Engineer: How does a nanobody grip a site where oily side chains on strands lie among charged loops? The target is a DUF5655 domain-containing protein from Alphaproteobacteria.

Target sequence: MKFAQSLGSDVEIAPKKTSVSLRRKKQFALITPAIKTRIDLGVALKGEEPTARLETYNAMCSHRIRLEAVSDFDDDAKGWVKDAYSRSG

Starting nanobody: DVQLQESGGGLVQAGGSLRLSCAASGSLKLFESKGWWRQAPGKEREFVARIDSKGTTKLADSVKGRFTISIDSAENTLALQMNRLKPEDTAVYYCFAELILEYWGQGTQVTVSS

Predicted structure:
């Protein structure tokens, strides 16, 4: 079972041209293969203070987490996605 | 988007071998799990093999001892070596890769004749 589906049965996986959007009532995450060696994980956490790992991003997803290895998708990153999911419902 | 492209399918006599390849647009090292599923006509998709980020492999009981899964890091491809093929191995074979969600290829046909 993949992480996105473990969040809830109401998660819509919406492919776009260069990315995949995760949605409930609104987009809460955006998965973008930014370059061959990096996936950018956008999360909708408007109002959250940026950190080294939780960078400011854009109006659609306020923050992003850079994934350059499997170990970068850790408990902190999973927690931020779960938080964004909770806020979008 | 991550794209996966299978190749190496075809027609082969029972007892023969084929090697399937899956090319990925992103580094396979970024994915927690990668592998192969297959679907025969009129049947549901079934698991064949996977390899995780640590290199640990798992194969379906029906292919154990005949199939081997591997990654070619230099070419960034996932491979499935299929030996001692049987007619019941006839199916469309799909490459998959997983991180956060699953990515799937379009599939490659393998046909094993008696």

Analyst: It has to cover the hydrocarbon while accommodating the polar groups nearby. All structures and outcomes here are computed, not measured. Numbering runs sequentially along each chain, not by an antibody scheme, and every change is in the binder.

Engineer: L101 in CDR3 rests on target V20 and I31. What does L101F do to binding?

Analyst: Negative, by prediction. F101 keeps target V20 and reaches I13 but loses I31, so a flat ring probably fits these strands less well.

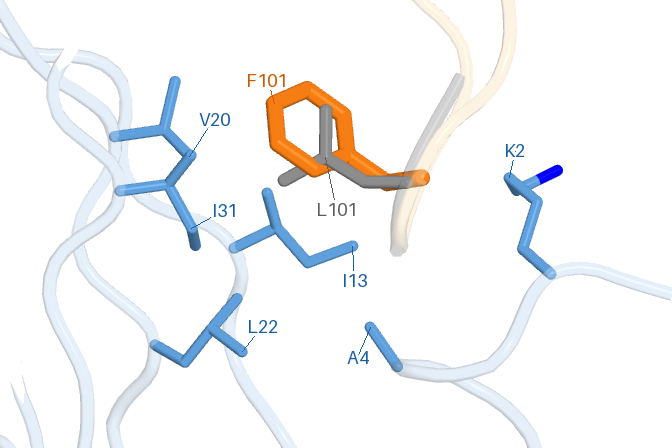
L101F near target I13, V20 and I31, with the old side chain gray, the new one orange and target residues blue. Each close-up shows one of several predicted models, with close polar atoms joined by dashes; the description keeps to bonds found in a majority of the models.

Engineer: L30 in CDR1 lies against target T37, R38, I39 and E68. Is L30H worse than the current lead?

Analyst: Yes, it is predicted to be far worse. No reliable pose emerges. A polar ring may be a poor substitute for leucine against these residues' hydrocarbon portions.

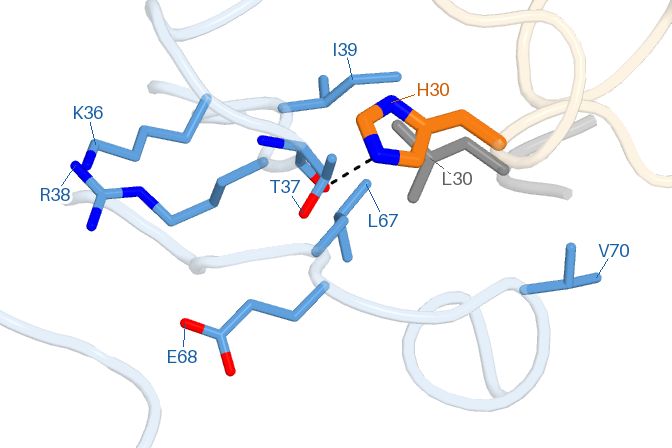
L30H with target T37, R38, I39 and E68.

Engineer: E102 in CDR3 touches target K2 and forms a salt bridge with it. What is the forecast for E102Q?

Analyst: Complex formation is predicted to be about unaffected. Q102 keeps the contact without the bridge, suggesting the charge pair adds little.

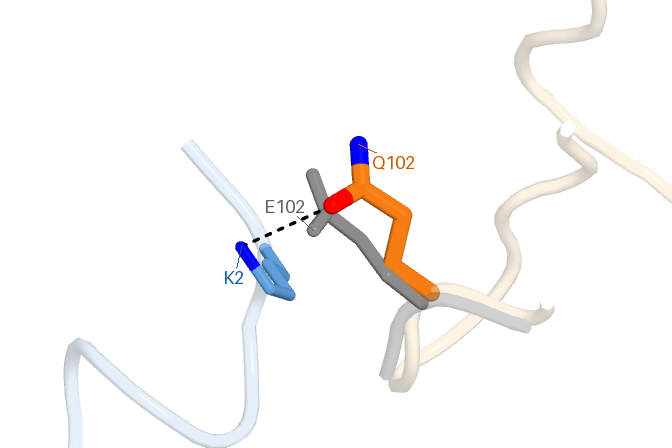
E102Q beside target K2.

Engineer: L99 in CDR3 leans on target F73. After L99M, does the binder attach better?

Analyst: No, less well in the model. M99 touches target L67 as well as F73, and binder L101 picks up target I13. Those gains don't explain the decline, though ordering a flexible methionine may carry a cost.

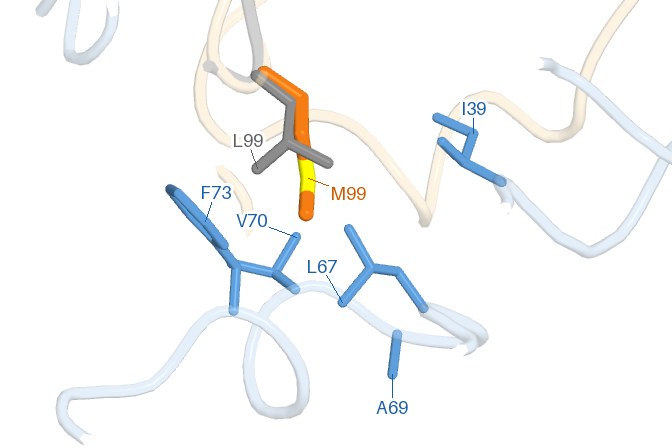
L99M with target L67 and F73.

Engineer: K29 in CDR1 grazes target V70, and L101 sits on target V20 and I31. Does K29N/L101I gain or lose affinity?

Analyst: It gains a great deal of predicted affinity and becomes the current lead. N29 still only grazes V70, while I101 spans target I13, V20 and I31. Isoleucine may fill that patch better, but neither change is isolated.

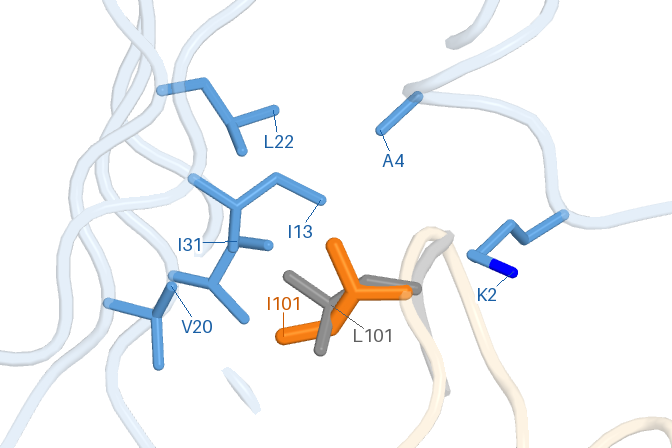
L101I among target I13, V20 and I31.

Engineer: L99 meets target F73. I100 in CDR3 makes backbone hydrogen bonds to target F3 and A4 and nestles against I31, L41 and F73. What is the effect of L99G/I100V?

Analyst: Strongly negative in the prediction, with no dependable pose. Both changes remove hydrocarbon, and glycine may loosen the loop, but their shares can't be separated.

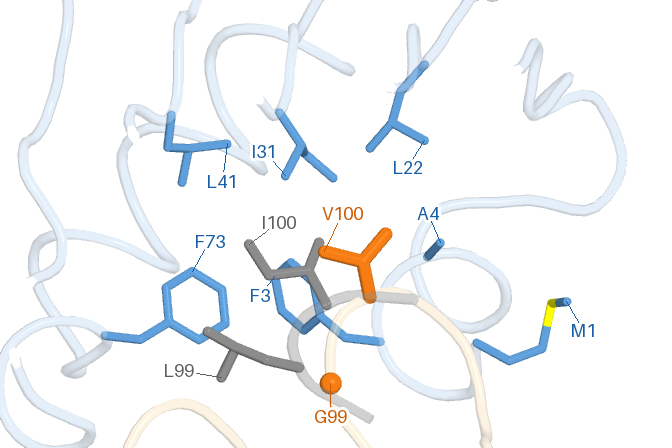
L99G/I100V near target F3, A4, I31, L41 and F73.

Engineer: In CDR1, N29 brushes target V70 and E32 rests against it. Is N29F/E32M worse than the current lead?

Analyst: Yes, far worse as modelled. The binder has no convincing placement, so contacts can't explain it. Extra hydrophobic bulk near V70 apparently isn't enough.

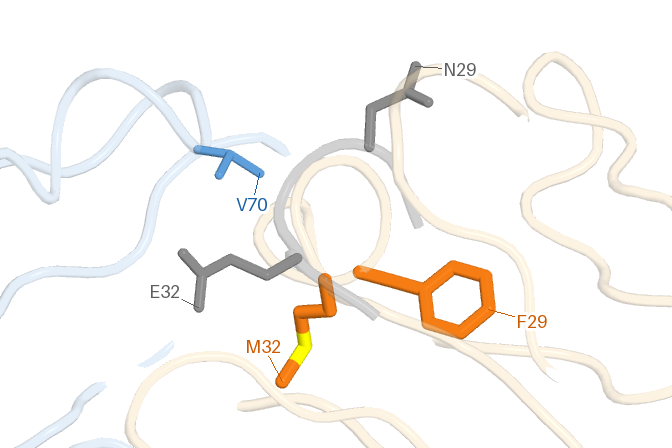
N29F/E32M laid onto the earlier design's pose, beside target V70.

Engineer: Back at L30, against target T37, R38, I39 and E68, what do you predict for L30E?

Analyst: Complex formation is predicted to be heavily disfavoured, and the pose is uncertain. A carboxylate would probably be costly to bury beside target I39 and the like-charged E68.

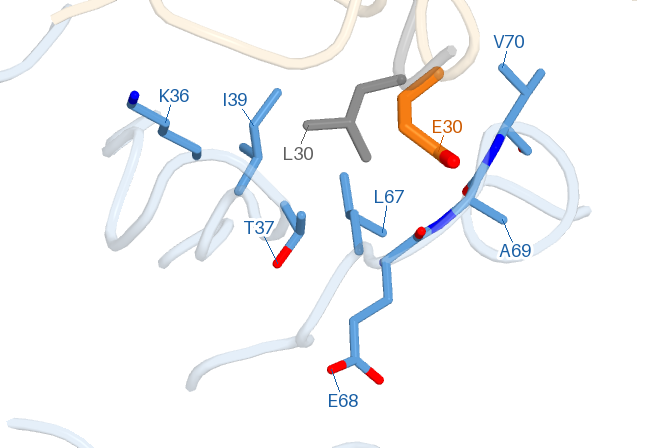
L30E laid onto the earlier design's pose, near target T37, I39 and E68.

Engineer: With L99R replacing the leucine on target F73, does the binder attach better?

Analyst: No, it is expected to attach far less well. No trustworthy pose results. A long, charged side chain likely suits this oily spot poorly.

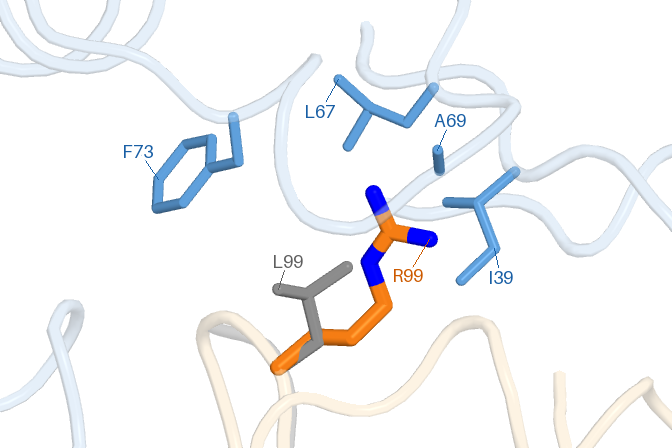
L99R laid onto the earlier design's pose, near target I39, L67 and F73.

Engineer: I100 bonds to the backbone of target F3 and A4 and touches I31, L41 and F73. Does I100F gain or lose affinity?

Analyst: It loses much of its predicted affinity, and no pose is well supported. The pocket may prefer a compact, branched shape to a ring.

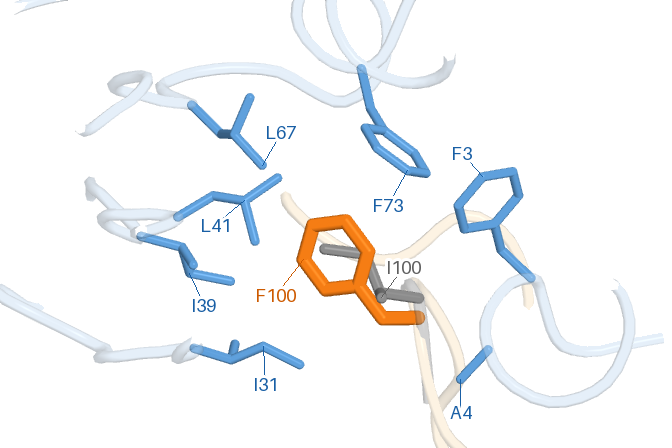
I100F among target F3, A4, I31, L41 and F73.

Engineer: S27 in CDR1 shares a backbone hydrogen bond with target K36, and I100 sits in that same pocket. What is the effect of S27F/I100V?

Analyst: Strongly negative, by computation. F27 keeps its bond, but V100 loses target L41 and the bond to F3. Binder L30 trades target I39 for A69, and binder L99 gains target L67. Valine may underfill the pocket, though S27F could also contribute.

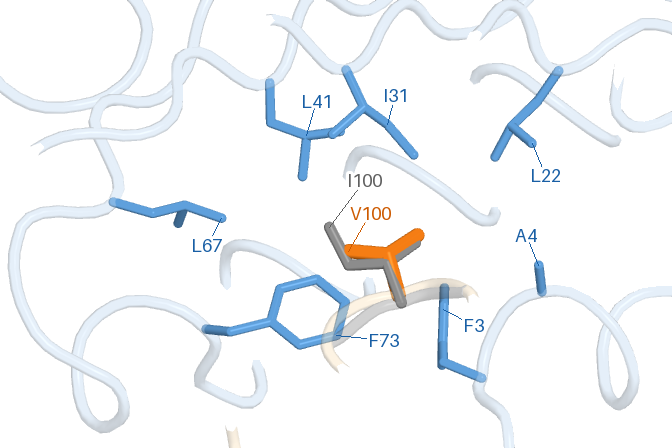
I100V with target F3, A4, I31, L41 and F73.

Engineer: G26 in CDR1 only skims target K36. Is G26S worse than the current lead?

Analyst: No, it is predicted to be better, and joins K29N/L101I in the current lead. S26 lightly touches target P33 and K36, and binder D1 now rests against target T18. With so little direct contact, serine may work by restricting the loop's flexibility.

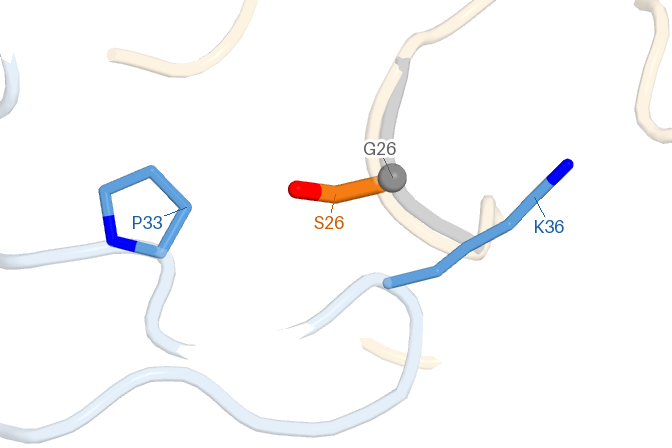
G26S near target P33 and K36.

Engineer: N29 hardly reaches target V70, while I100 contacts target F3, A4, I31, L41 and F73. What is the forecast for N29F/I100F?

Analyst: Complex formation is predicted to be strongly disfavoured. F29 remains marginal. F100 keeps the backbone bonds and adds packing with target F3 and V81, while binder L30 gains target A69 and binder D1 loses its packing on target T18. The contacts don't explain so large a drop, but it agrees with I100F alone.

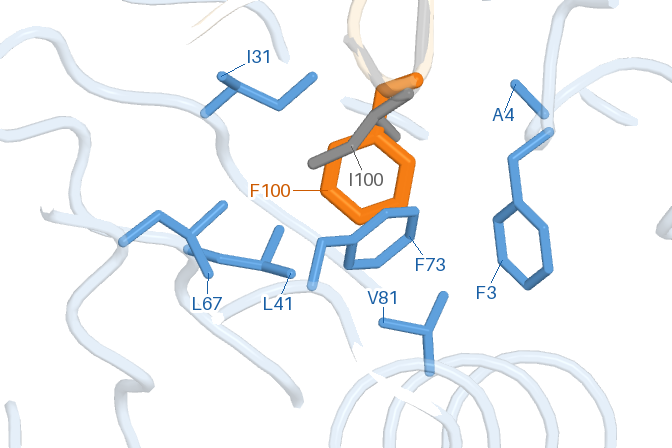
I100F with target F3, I31, L41, F73 and V81.

Engineer: F31 in CDR1 covers target I39, and L99 meets target F73. After F31Y/L99G, does the binder attach better?

Analyst: No, much less well in the model. Y31 keeps I39, but G99 gives up F73 and merely brushes target K2 and F3, while binder L30 loses target R38. The missing leucine is a plausible cause, although the added hydroxyl isn't tested separately.

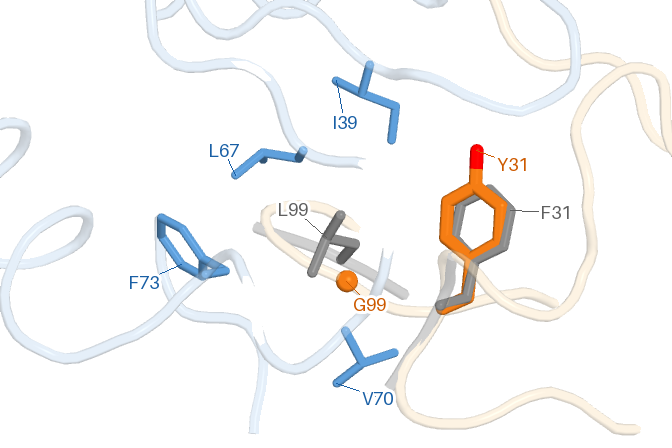
F31Y/L99G near target I39, L67 and F73.

Engineer: E102 still has its salt bridge to target K2. Does E102L gain or lose affinity?

Analyst: Neither; predicted affinity is about unchanged, so E102 stays. L102 lies along K2 without the bridge. As with glutamine, contact with the lysine seems to suffice.

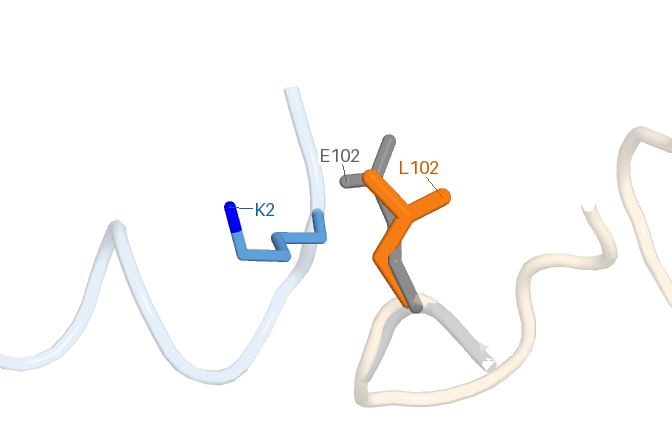
E102L beside target K2.

Engineer: N29 grazes target V70, and L30 lies against target T37, R38, I39 and E68. What is the effect of N29D/L30P?

Analyst: Strongly negative, as predicted by the model. D29 gains a backbone hydrogen bond to V70, but P30 shifts to target L67, E68 and A69, leaving T37, R38 and I39. Binder L99 picks up target I39 and L67, and binder N76 loses target K36. Proline may reshape the loop, though aspartate could share responsibility.

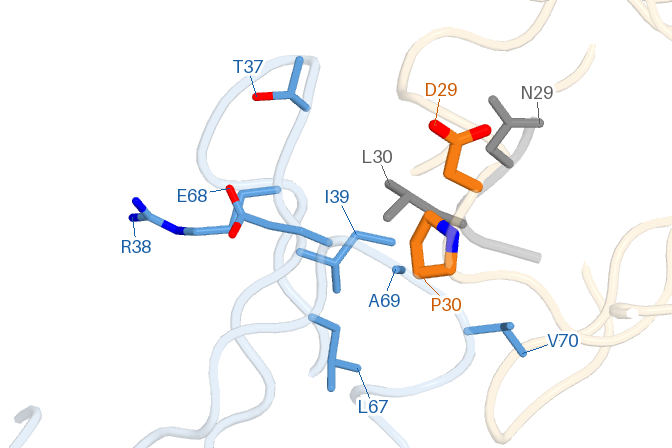
N29D/L30P with target T37, R38, I39, L67, E68 and V70.

Engineer: Which design comes out best overall?

Analyst: G26S/K29N/L101I, which is predicted to bind far better than the start, with a confidently modelled interface.

Final nanobody: DVQLQESGGGLVQAGGSLRLSCAASSSLNLFESKGWWRQAPGKEREFVARIDSKGTTKLADSVKGRFTISIDSAENTLALQMNRLKPEDTAVYYCFAELIIEYWGQGTQVTVSS

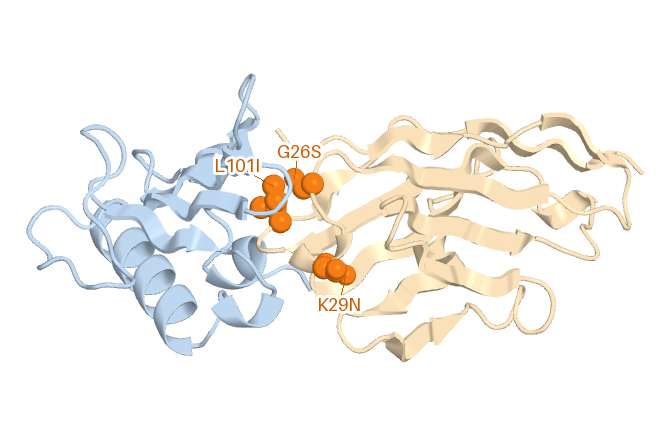
The final complex, with the target pale blue, the binder pale orange and side chains that differ from the start as orange spheres.

Engineer: What does this target want from a binder?

Analyst: The predictions favor branched aliphatic side chains at the core: binder L30 against target T37, R38, I39 and E68, binder L99 on target F73, and binder I100 among target I31, L41 and F73, with its backbone bonded to F3 and A4. They also favor binder I101 across target I13, V20 and I31, with the caveat that it arrives together with N29.

At the rim, serine is preferred to glycine at binder position 26, and position 102 accepts glutamate, glutamine or leucine. The best design also keeps binder F31 on target I39 and binder E32 on target V70, though neither is tested alone.

The predictions argue against histidine or glutamate at binder position 30, methionine or arginine at 99, and phenylalanine at 100 or 101. Proline at 30, glycine at 99 and valine at 100 look unpromising too, but appear only in paired changes. Fit seems to matter more here than simply adding contacts.